The target was a TnsA endonuclease C-terminal domain-containing protein from Bacillales, and the sequence used may be just one domain of it.

Target sequence: MTELEIPKTLTRNISYIHDYYDIQQYDAFQNINSQTIEDLALELLKRVIDKDRSIREITSLFDKEVHLPFGSGMTLFYHLLAQNIIQIDMLKPLNVEETMVIQTL

The site combined a helical stretch of the target, from Q35 to D50, with nearby, mostly loop residues, including Q83 to Q87, I102 and T104. Along the helix, nonpolar L42, L45 and I49 lay between acidic E38 and D39 at one end and D50 at the other.

The starting design was a 68-residue minibinder: SSDEERLKILINYLSNGGGIKEKARRAYRFFKIFFDMPPEGIEKMKAFLKKNFPEVLPAFLKIVKENQ

Backbone model:
């Protein structure tokens, strides 16, 4: 990875994750109150830190378990990142198909 | 360890905005979901709040009592 690619990767990740700060702009969450959204985010967070699986696998299983449309769990995952509740290595491309290392401050 | 990671995430979750009452509500939701509400879980959360957010502890205990 060149030095020019590192700044572009970081900028791209920040911009992409920022869109998830307002989670109610997404169809699955438009009619769900903020308290329920927080509870769902905490339930997902528990699965993220307790399992050694890819984020894709975790969020896909989560959607089925809680009866949400496909993609809802992934949206919640990015919401948690946008809120800085969990962190990932922003200098690398986001890869939800592998087990991600969740960083903490 | 998973417990250390949970506590660091809890610090992040409680440190985001809000007053004592909101932090107590957040602590209660985290406790309910992550510690499964047994006596051991309550004691873990009390110890955490006493150490890291002592001003939140009375409000947290009030919420616990109200939901029994």
């Amino acid at each position: 990875m060149t030095e020019l690619e590192i700044p572009k990767t970081l900028t791209r990740n920040i911009s992409y994750i920022h869109d998830y700060y307002d989670i109610q702009q997404y169809d699955a969450f438009q009619n769900i109150n903020s308290q329920t959204i927080e509870d769902l985010a905490l339930e997902l967070l528990k699965r993220v830190i307790d399992k050694d699986r890819s984020i894709r696998e975790i969020t896909s299983l989560f959607d089925k378990e809680v009866h949400l449309p496909f993609g809802s769990g992934m949206t919640l995952f990015y919401h948690l990142l946008a809120q800085n509740i969990i962190q990932i290595d922003m200098l690398k491309p986001l890869n939800v198909e592998e087990t991600m290392v969740i960083q903490t401050l | 360890s998973s417990d250390e990671e949970r506590l660091k995430i809890l610090i992040n979750y409680l440190s985001n905005g809000g007053g004592i009452k909101e932090k107590a509500r957040r602590a209660y939701r985290f406790f309910k979901i992550f510690f499964d509400m047994p006596p051991e879980g309550i004691e873990k959360m009390k110890a955490f709040l006493k150490k890291n957010f002592p001003e939140v502890l009375p409000a947290f205990l009030k919420i616990v009592k109200e939901n029994q």

All structures and binding outcomes here were computational predictions, and none was measured. Each candidate carried edits to the binder and was compared with the incumbent, the best design up to that point.

The first candidate carried K8Q in helix 1, where the lysine had rested against target T104. The edit was computed to be neutral, so the starting design stayed. Glutamine still touched T104 and also reached target L105, while binder I33 picked up target D39. The positive charge at position 8 apparently mattered little.

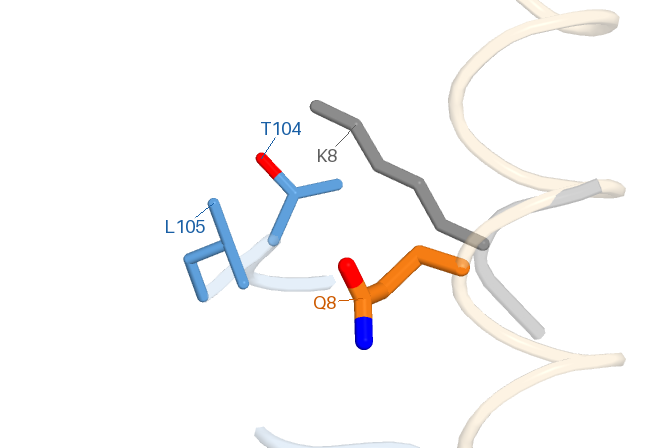
Binder edit K8Q, with the old side chain in gray, the new one in orange and target T104 and L105 in blue. Only one of the repeated predictions is pictured each time, with dashes for its possible hydrogen bonds; the discussion ignores those that don't recur across predictions.

Next came I9E in helix 1 with F34V in helix 2. Binder I9 had nestled against target L45, I49 and I86, and F34 had covered target L42, L45, K46 and I49. The pair was computed to be strongly unfavorable and was dropped. No reliable bound arrangement emerged. Burying a carboxylate among nonpolar side chains was a plausible cause, although this candidate could not separate the edits.

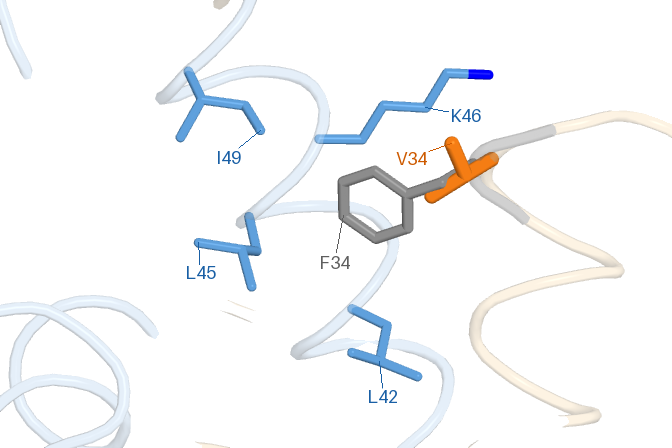
F34V, laid onto the incumbent's pose, with target L42, L45, K46 and I49.

S2N and I33V changed a helix 1 serine with no consistent target contact and a helix 2 isoleucine that touched target L42 and E43, with a backbone hydrogen bond to target K46. The computed result was essentially unchanged, and neither edit was kept. N2 only grazed target I49 and D50. V33 preserved the old contacts and also leaned on K46, suggesting that a smaller branched hydrocarbon could do the same job.

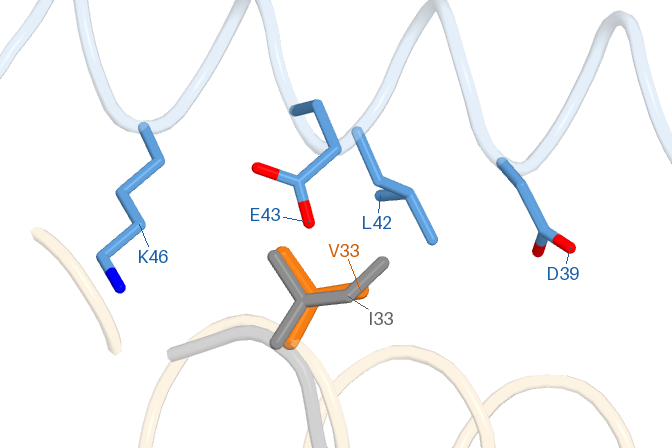
I33V beside target D39, L42, E43 and K46.

R6L replaced a helix 1 arginine that lay against target I49 and formed a salt bridge with target D50. This edit was computed to be favorable, and the candidate became the incumbent. Leucine merely brushed I49, binder I9 lost its contact with that residue, and binder D36 lost its salt bridge to target K46. These contact changes did not explain the gain.

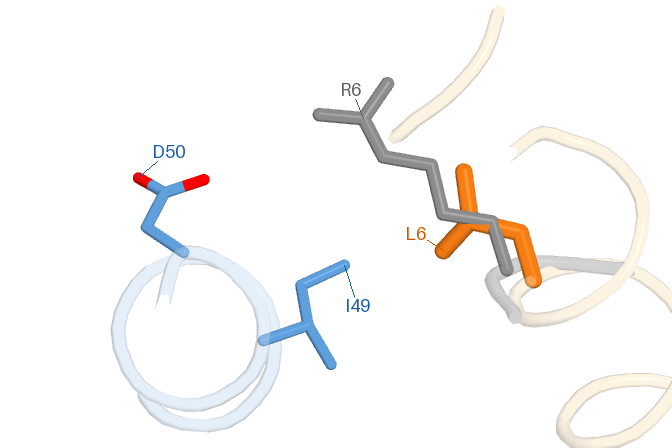
R6L with target I49 and D50.

Another candidate paired S1Y, at the binder's N terminus and without a steady partner, with R29I in helix 2, where arginine had formed salt bridges to target E38 and D39. Together they were computed to be strongly unfavorable and were discarded. The binder could no longer be placed with confidence. Lost charge pairing seemed the likelier reason, though the tyrosine may have contributed.

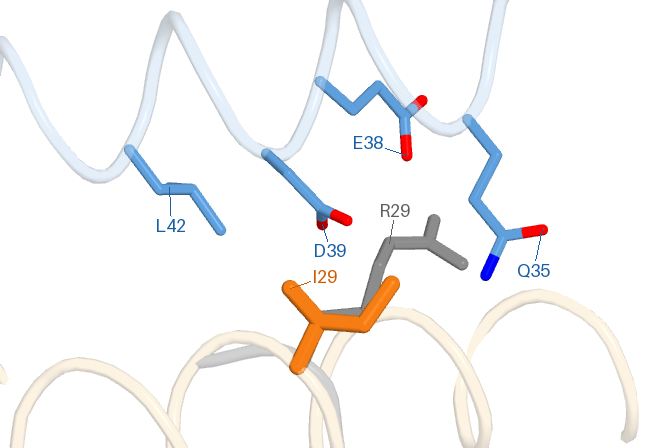
R29I, overlaid on the incumbent's pose, near target Q35, E38, D39 and L42.

N16S and R26N were tried together. Binder N16, in a loop, had hydrogen-bonded to the backbone of target Q83, and R26 in helix 2 had paired with target E38. The computed outcome was strongly unfavorable, so the incumbent held. The docking became uncertain. Serine may have been too short for the hydrogen bond, and asparagine could not form a salt bridge, but neither loss could be singled out.

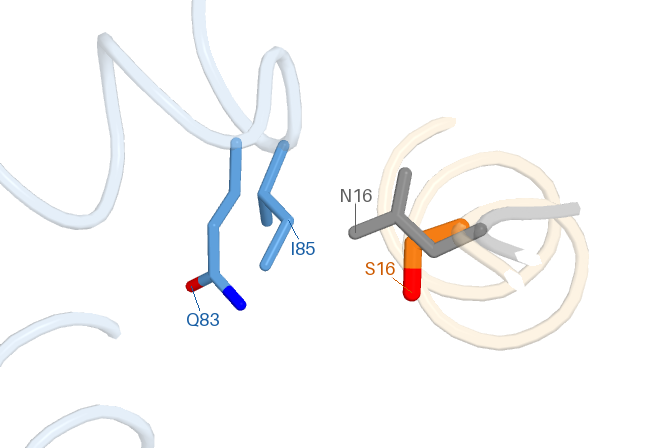
N16S near target Q83 and I85.

I9V shortened the side chain touching target L45 and I86, while I33T put a hydroxyl where isoleucine had met target L42 and E43. This candidate was computed to be unfavorable and was set aside. V9 touched target L45 and I49 but no longer I86. T33 kept its neighbors and made a backbone hydrogen bond to target K46. A smaller nonpolar surface at either position could have accounted for the decline.

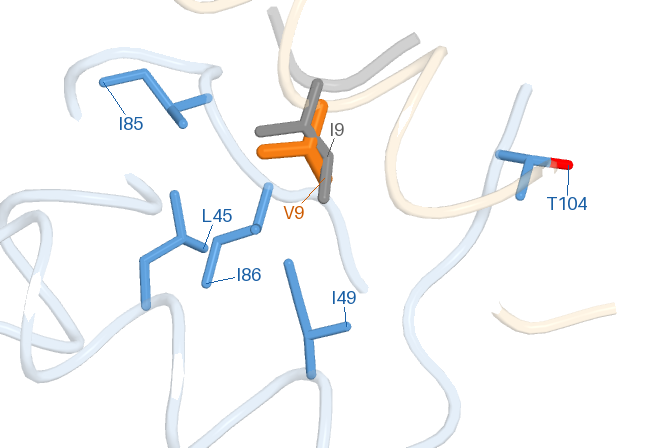
I9V among target L45, I49, I85, I86 and T104.

F34H, on its own, exchanged the ring that sat against target L42, L45 and K46. It was computed to be strongly unfavorable and went no further. The prediction gave no dependable pose to inspect. Histidine's ring nitrogens need hydrogen-bond partners, which this largely nonpolar patch probably could not offer.

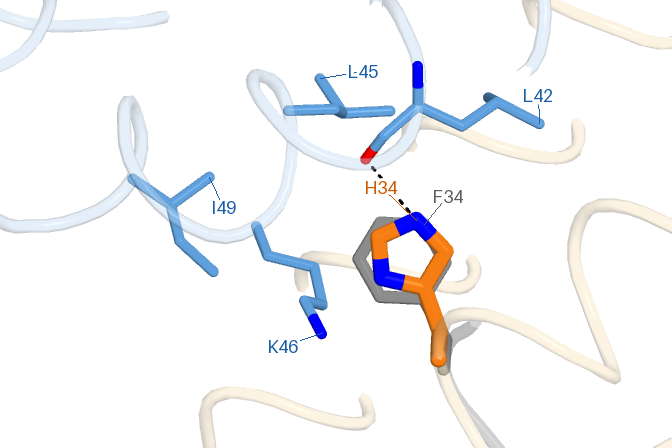
F34H with target L42, L45, K46 and I49.

With R29F, the only change was to the arginine that paired with target E38 and D39. The edit was computed to be strongly unfavorable and was rejected. No convincing complex was predicted. Here the effect belonged to position 29 alone, and it suggested that the acidic end of the target helix needed a positive partner that an aromatic ring could not replace.

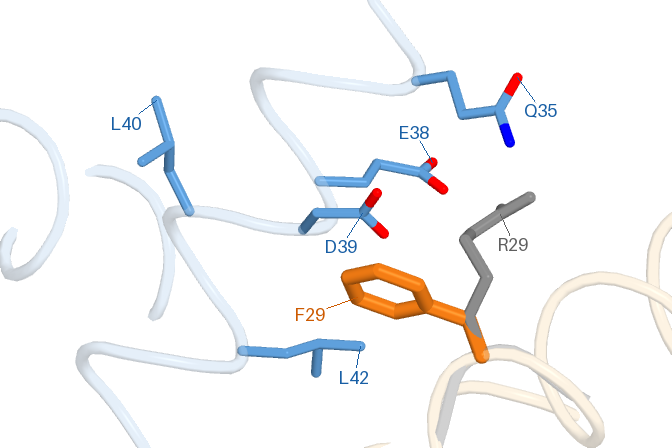
R29F, placed on the incumbent's pose, with target Q35, E38, D39, L40 and L42.

N16D with R29M altered the binder's links to the target Q83 backbone and to target E38 and D39, respectively. The combination was computed to be strongly unfavorable, leaving the incumbent in place. Its binding geometry was unresolved. Methionine offered length and flexibility without charge, consistent with the other replacements of R29. Aspartate's inability to donate a side-chain hydrogen bond may have added to the cost.

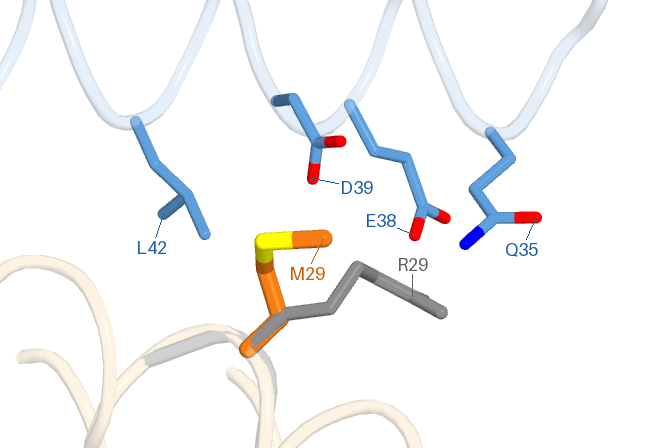
R29M, superimposed on the incumbent's pose, beside target Q35, E38, D39 and L42.

L6A trimmed the leucine that only skimmed target I49. The computed effect was neutral, and leucine was retained. Alanine made the same glancing contact, so the earlier gain from R6L probably had little to do with leucine's bulk.

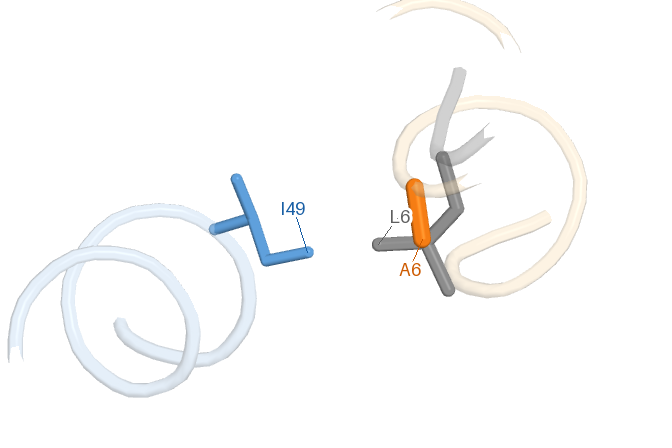
L6A next to target I49.

S2K in helix 1 and R25E in helix 2 both changed residues that had no lasting contact with the target. The pair was computed to be favorable, and both edits were carried forward. K2 lay along target I49 and formed a salt bridge with target D50, while E25 stayed clear of the interface. Binder R29 also gained contact with target L42, and binder E22 no longer sat close to the like-charged target E38. The new lysine contacts offered the simplest explanation, but an indirect effect of R25E remained possible.

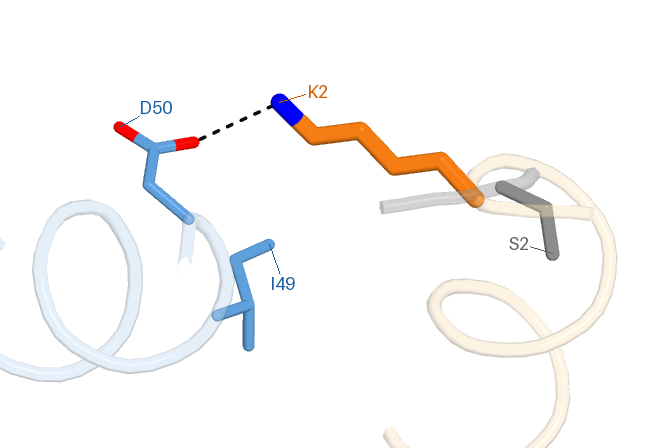
S2K with target I49 and D50.

Y13L replaced a helix 1 tyrosine that hydrogen-bonded to target E38 and pressed against target L42 and I85. The change was computed to be strongly unfavorable, so tyrosine stayed. Leucine reached only I85. Helix 2 suffered too: R29 lost packing against target E38, I33 its backbone hydrogen bond to target K46, and F34 its contact with target L42. The tyrosine seemed to span the target's helix and loop in a way that supported neighboring contacts.

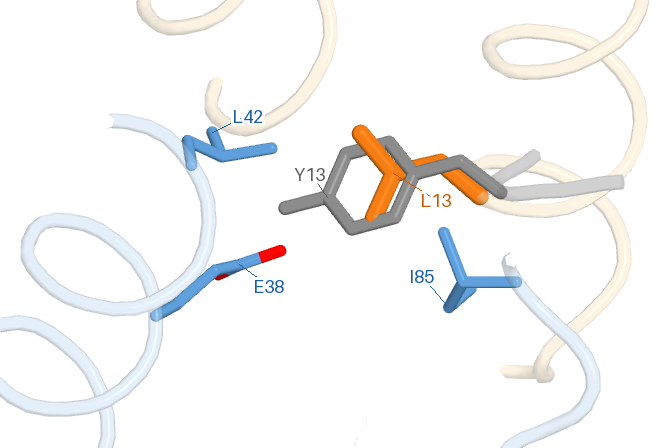
Y13L among target E38, L42 and I85.

I9W put a much larger side chain where isoleucine had fitted against target L45, I86 and T104. Its computed effect was strongly unfavorable, and it was not adopted. The model could not settle on a trustworthy placement. The rigid indole was probably too big for a recess that suited isoleucine, so being hydrophobic was not enough.

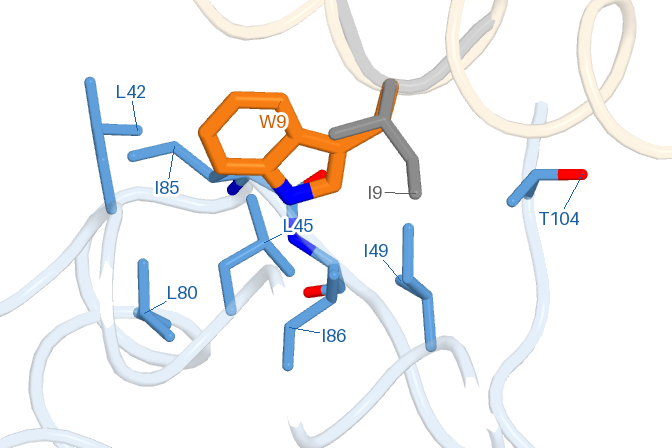
I9W, laid onto the incumbent's pose, with target residues including L45, I49, I85 and I86.

N12L changed a helix 1 asparagine that hydrogen-bonded to the backbone of target I85 and touched target I85 and L105. This was computed to be unfavorable, and the incumbent remained. Leucine kept the packing but could not make the hydrogen bond, and binder I9 lost target I86. The amide likely helped hold helix 1 in register with the target loop.

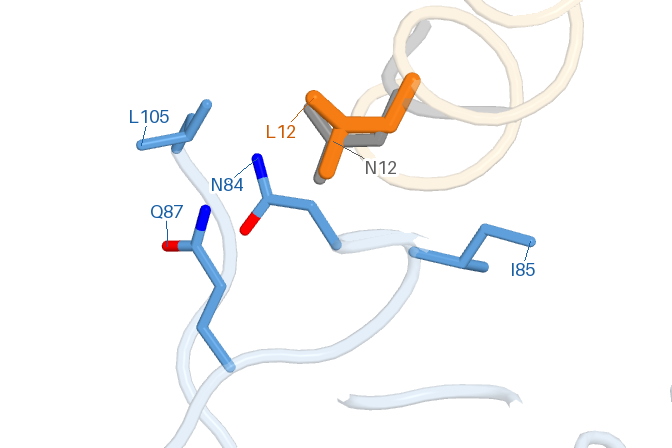
N12L beside target N84, I85, Q87 and L105.

E5L removed a helix 1 glutamate that had formed a salt bridge with target K51. The candidate was computed to be favorable and took over as incumbent. L5 made only light contact with target I102 and T104. Binder I9 traded target T104 for I49, which binder F34 no longer touched. Exposed salt bridges are often worth little, and a nonpolar residue may have let helix 1 settle better, though the contacts gave no clear explanation.

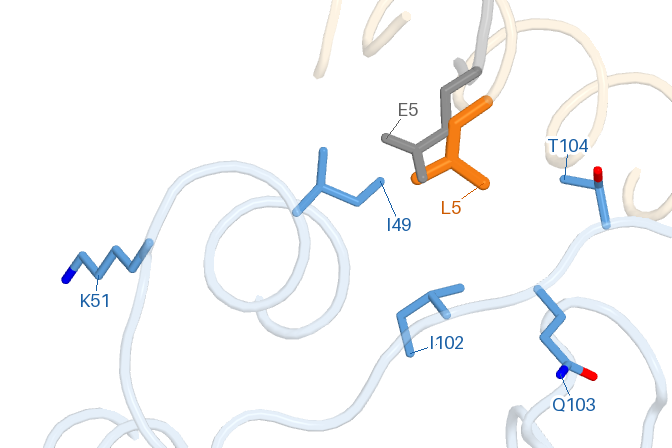
E5L with target I49, K51, I102, Q103 and T104.

L6K was then combined with F34V. Binder L6 had been barely in reach of target I49, while F34 lay against target L42, L45 and K46. These edits were computed to be favorable, and both entered the incumbent. K6 packed against target I49 and paired with target D50, whereas V34 touched only target L42. Binder L5 gained target I49, and binder F30 gained target L42. Binder K2 exchanged its salt bridge with D50 for a hydrogen bond to that residue's backbone, and R29 lost packing against target D39 and L42.

The gain could have come from the lysine, from repacking around valine, or from both. Valine's acceptance here also pointed toward I9E as the main problem in the earlier pairing, although the background had since changed.

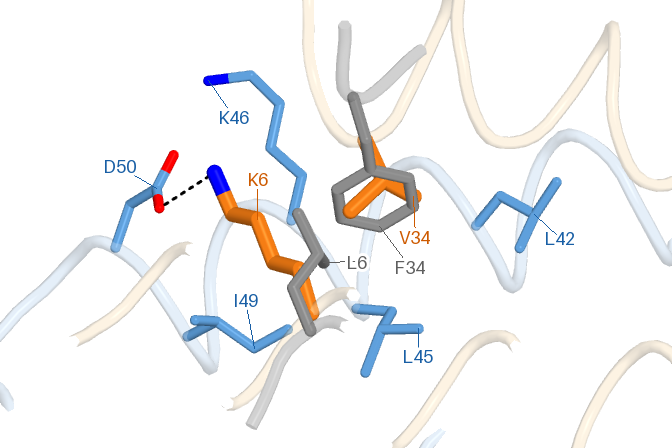
F34V and L6K with target L42, L45, K46, I49 and D50.

F30Y added a hydroxyl to a helix 2 ring resting on target L42 and L45. It was computed to make no real difference, so phenylalanine was kept. Tyrosine held the same contacts, suggesting that there was room for the hydroxyl but little use for it. Elsewhere, binder N16 regained its hydrogen bond to the target Q83 backbone, and R29 lost its salt bridge to target E38.

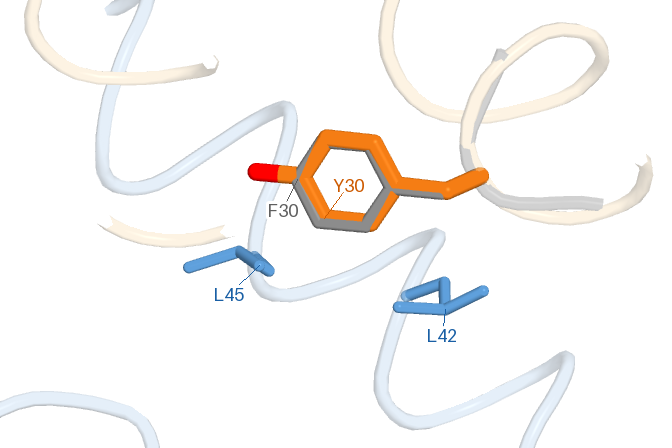
F30Y against target L42 and L45.

M37G removed a binder loop side chain that had no regular contact with the target. The candidate was computed to be on a par with the incumbent and did not replace it. Glycine also stayed off the target, which probably explained the indifference. Again, binder N16 gained the hydrogen bond to target Q83 while R29 lost its pairing with target E38.

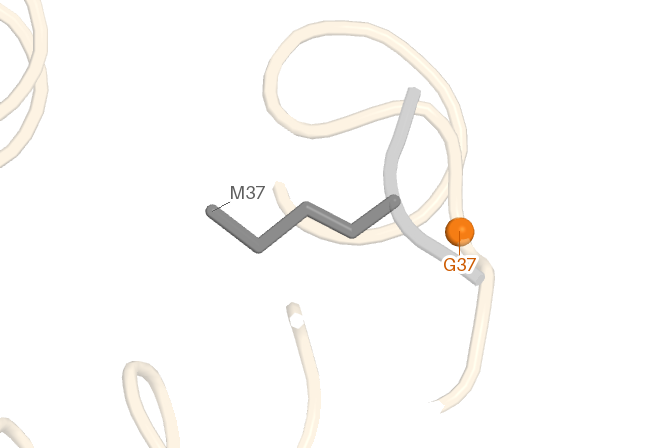
M37G, with the old binder laid onto the new pose and no target residue near enough to draw.

The best design overall was the incumbent produced by L6K and F34V. Relative to the start it carried S2K, E5L, R6K, R25E and F34V, a set computed to be strongly favorable, and its interface was predicted with confidence.

Final sequence: SKDELKLKILINYLSNGGGIKEKAERAYRFFKIVFDMPPEGIEKMKAFLKKNFPEVLPAFLKIVKENQ

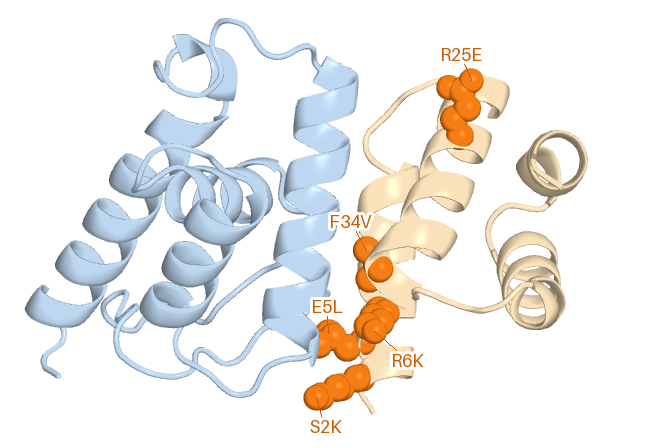
The final complex, with the target in pale blue, the binder in pale orange and side chains that differ from the start as orange spheres.

For this target, the predictions favored a well-fitted nonpolar center over target L42, L45, I49, I85 and I86. Binder position 9 did best with isoleucine: tryptophan was strongly disfavored, and candidates containing glutamate or valine also lost ground. Position 13 favored tyrosine, which reached target L42 and I85 while hydrogen-bonding to E38, far above leucine. Helix 2 completed the patch with phenylalanine or tyrosine at 30, isoleucine or valine at 33, and a nonpolar residue at 34, where valine served alongside K6 and histidine was one to avoid.

Around that center, the predictions favored keeping binder N12 for its hydrogen bond to the target I85 backbone, and R29 facing target E38 and D39. Every candidate with a nonpolar residue at 29 fared much worse. Binder N16 and R26 also looked worth preserving, although neither was changed alone. Near target I49 and D50, the preferred arrangement was leucine at binder position 5 with lysines at 2 and 6, each lysine supported only as part of a paired edit.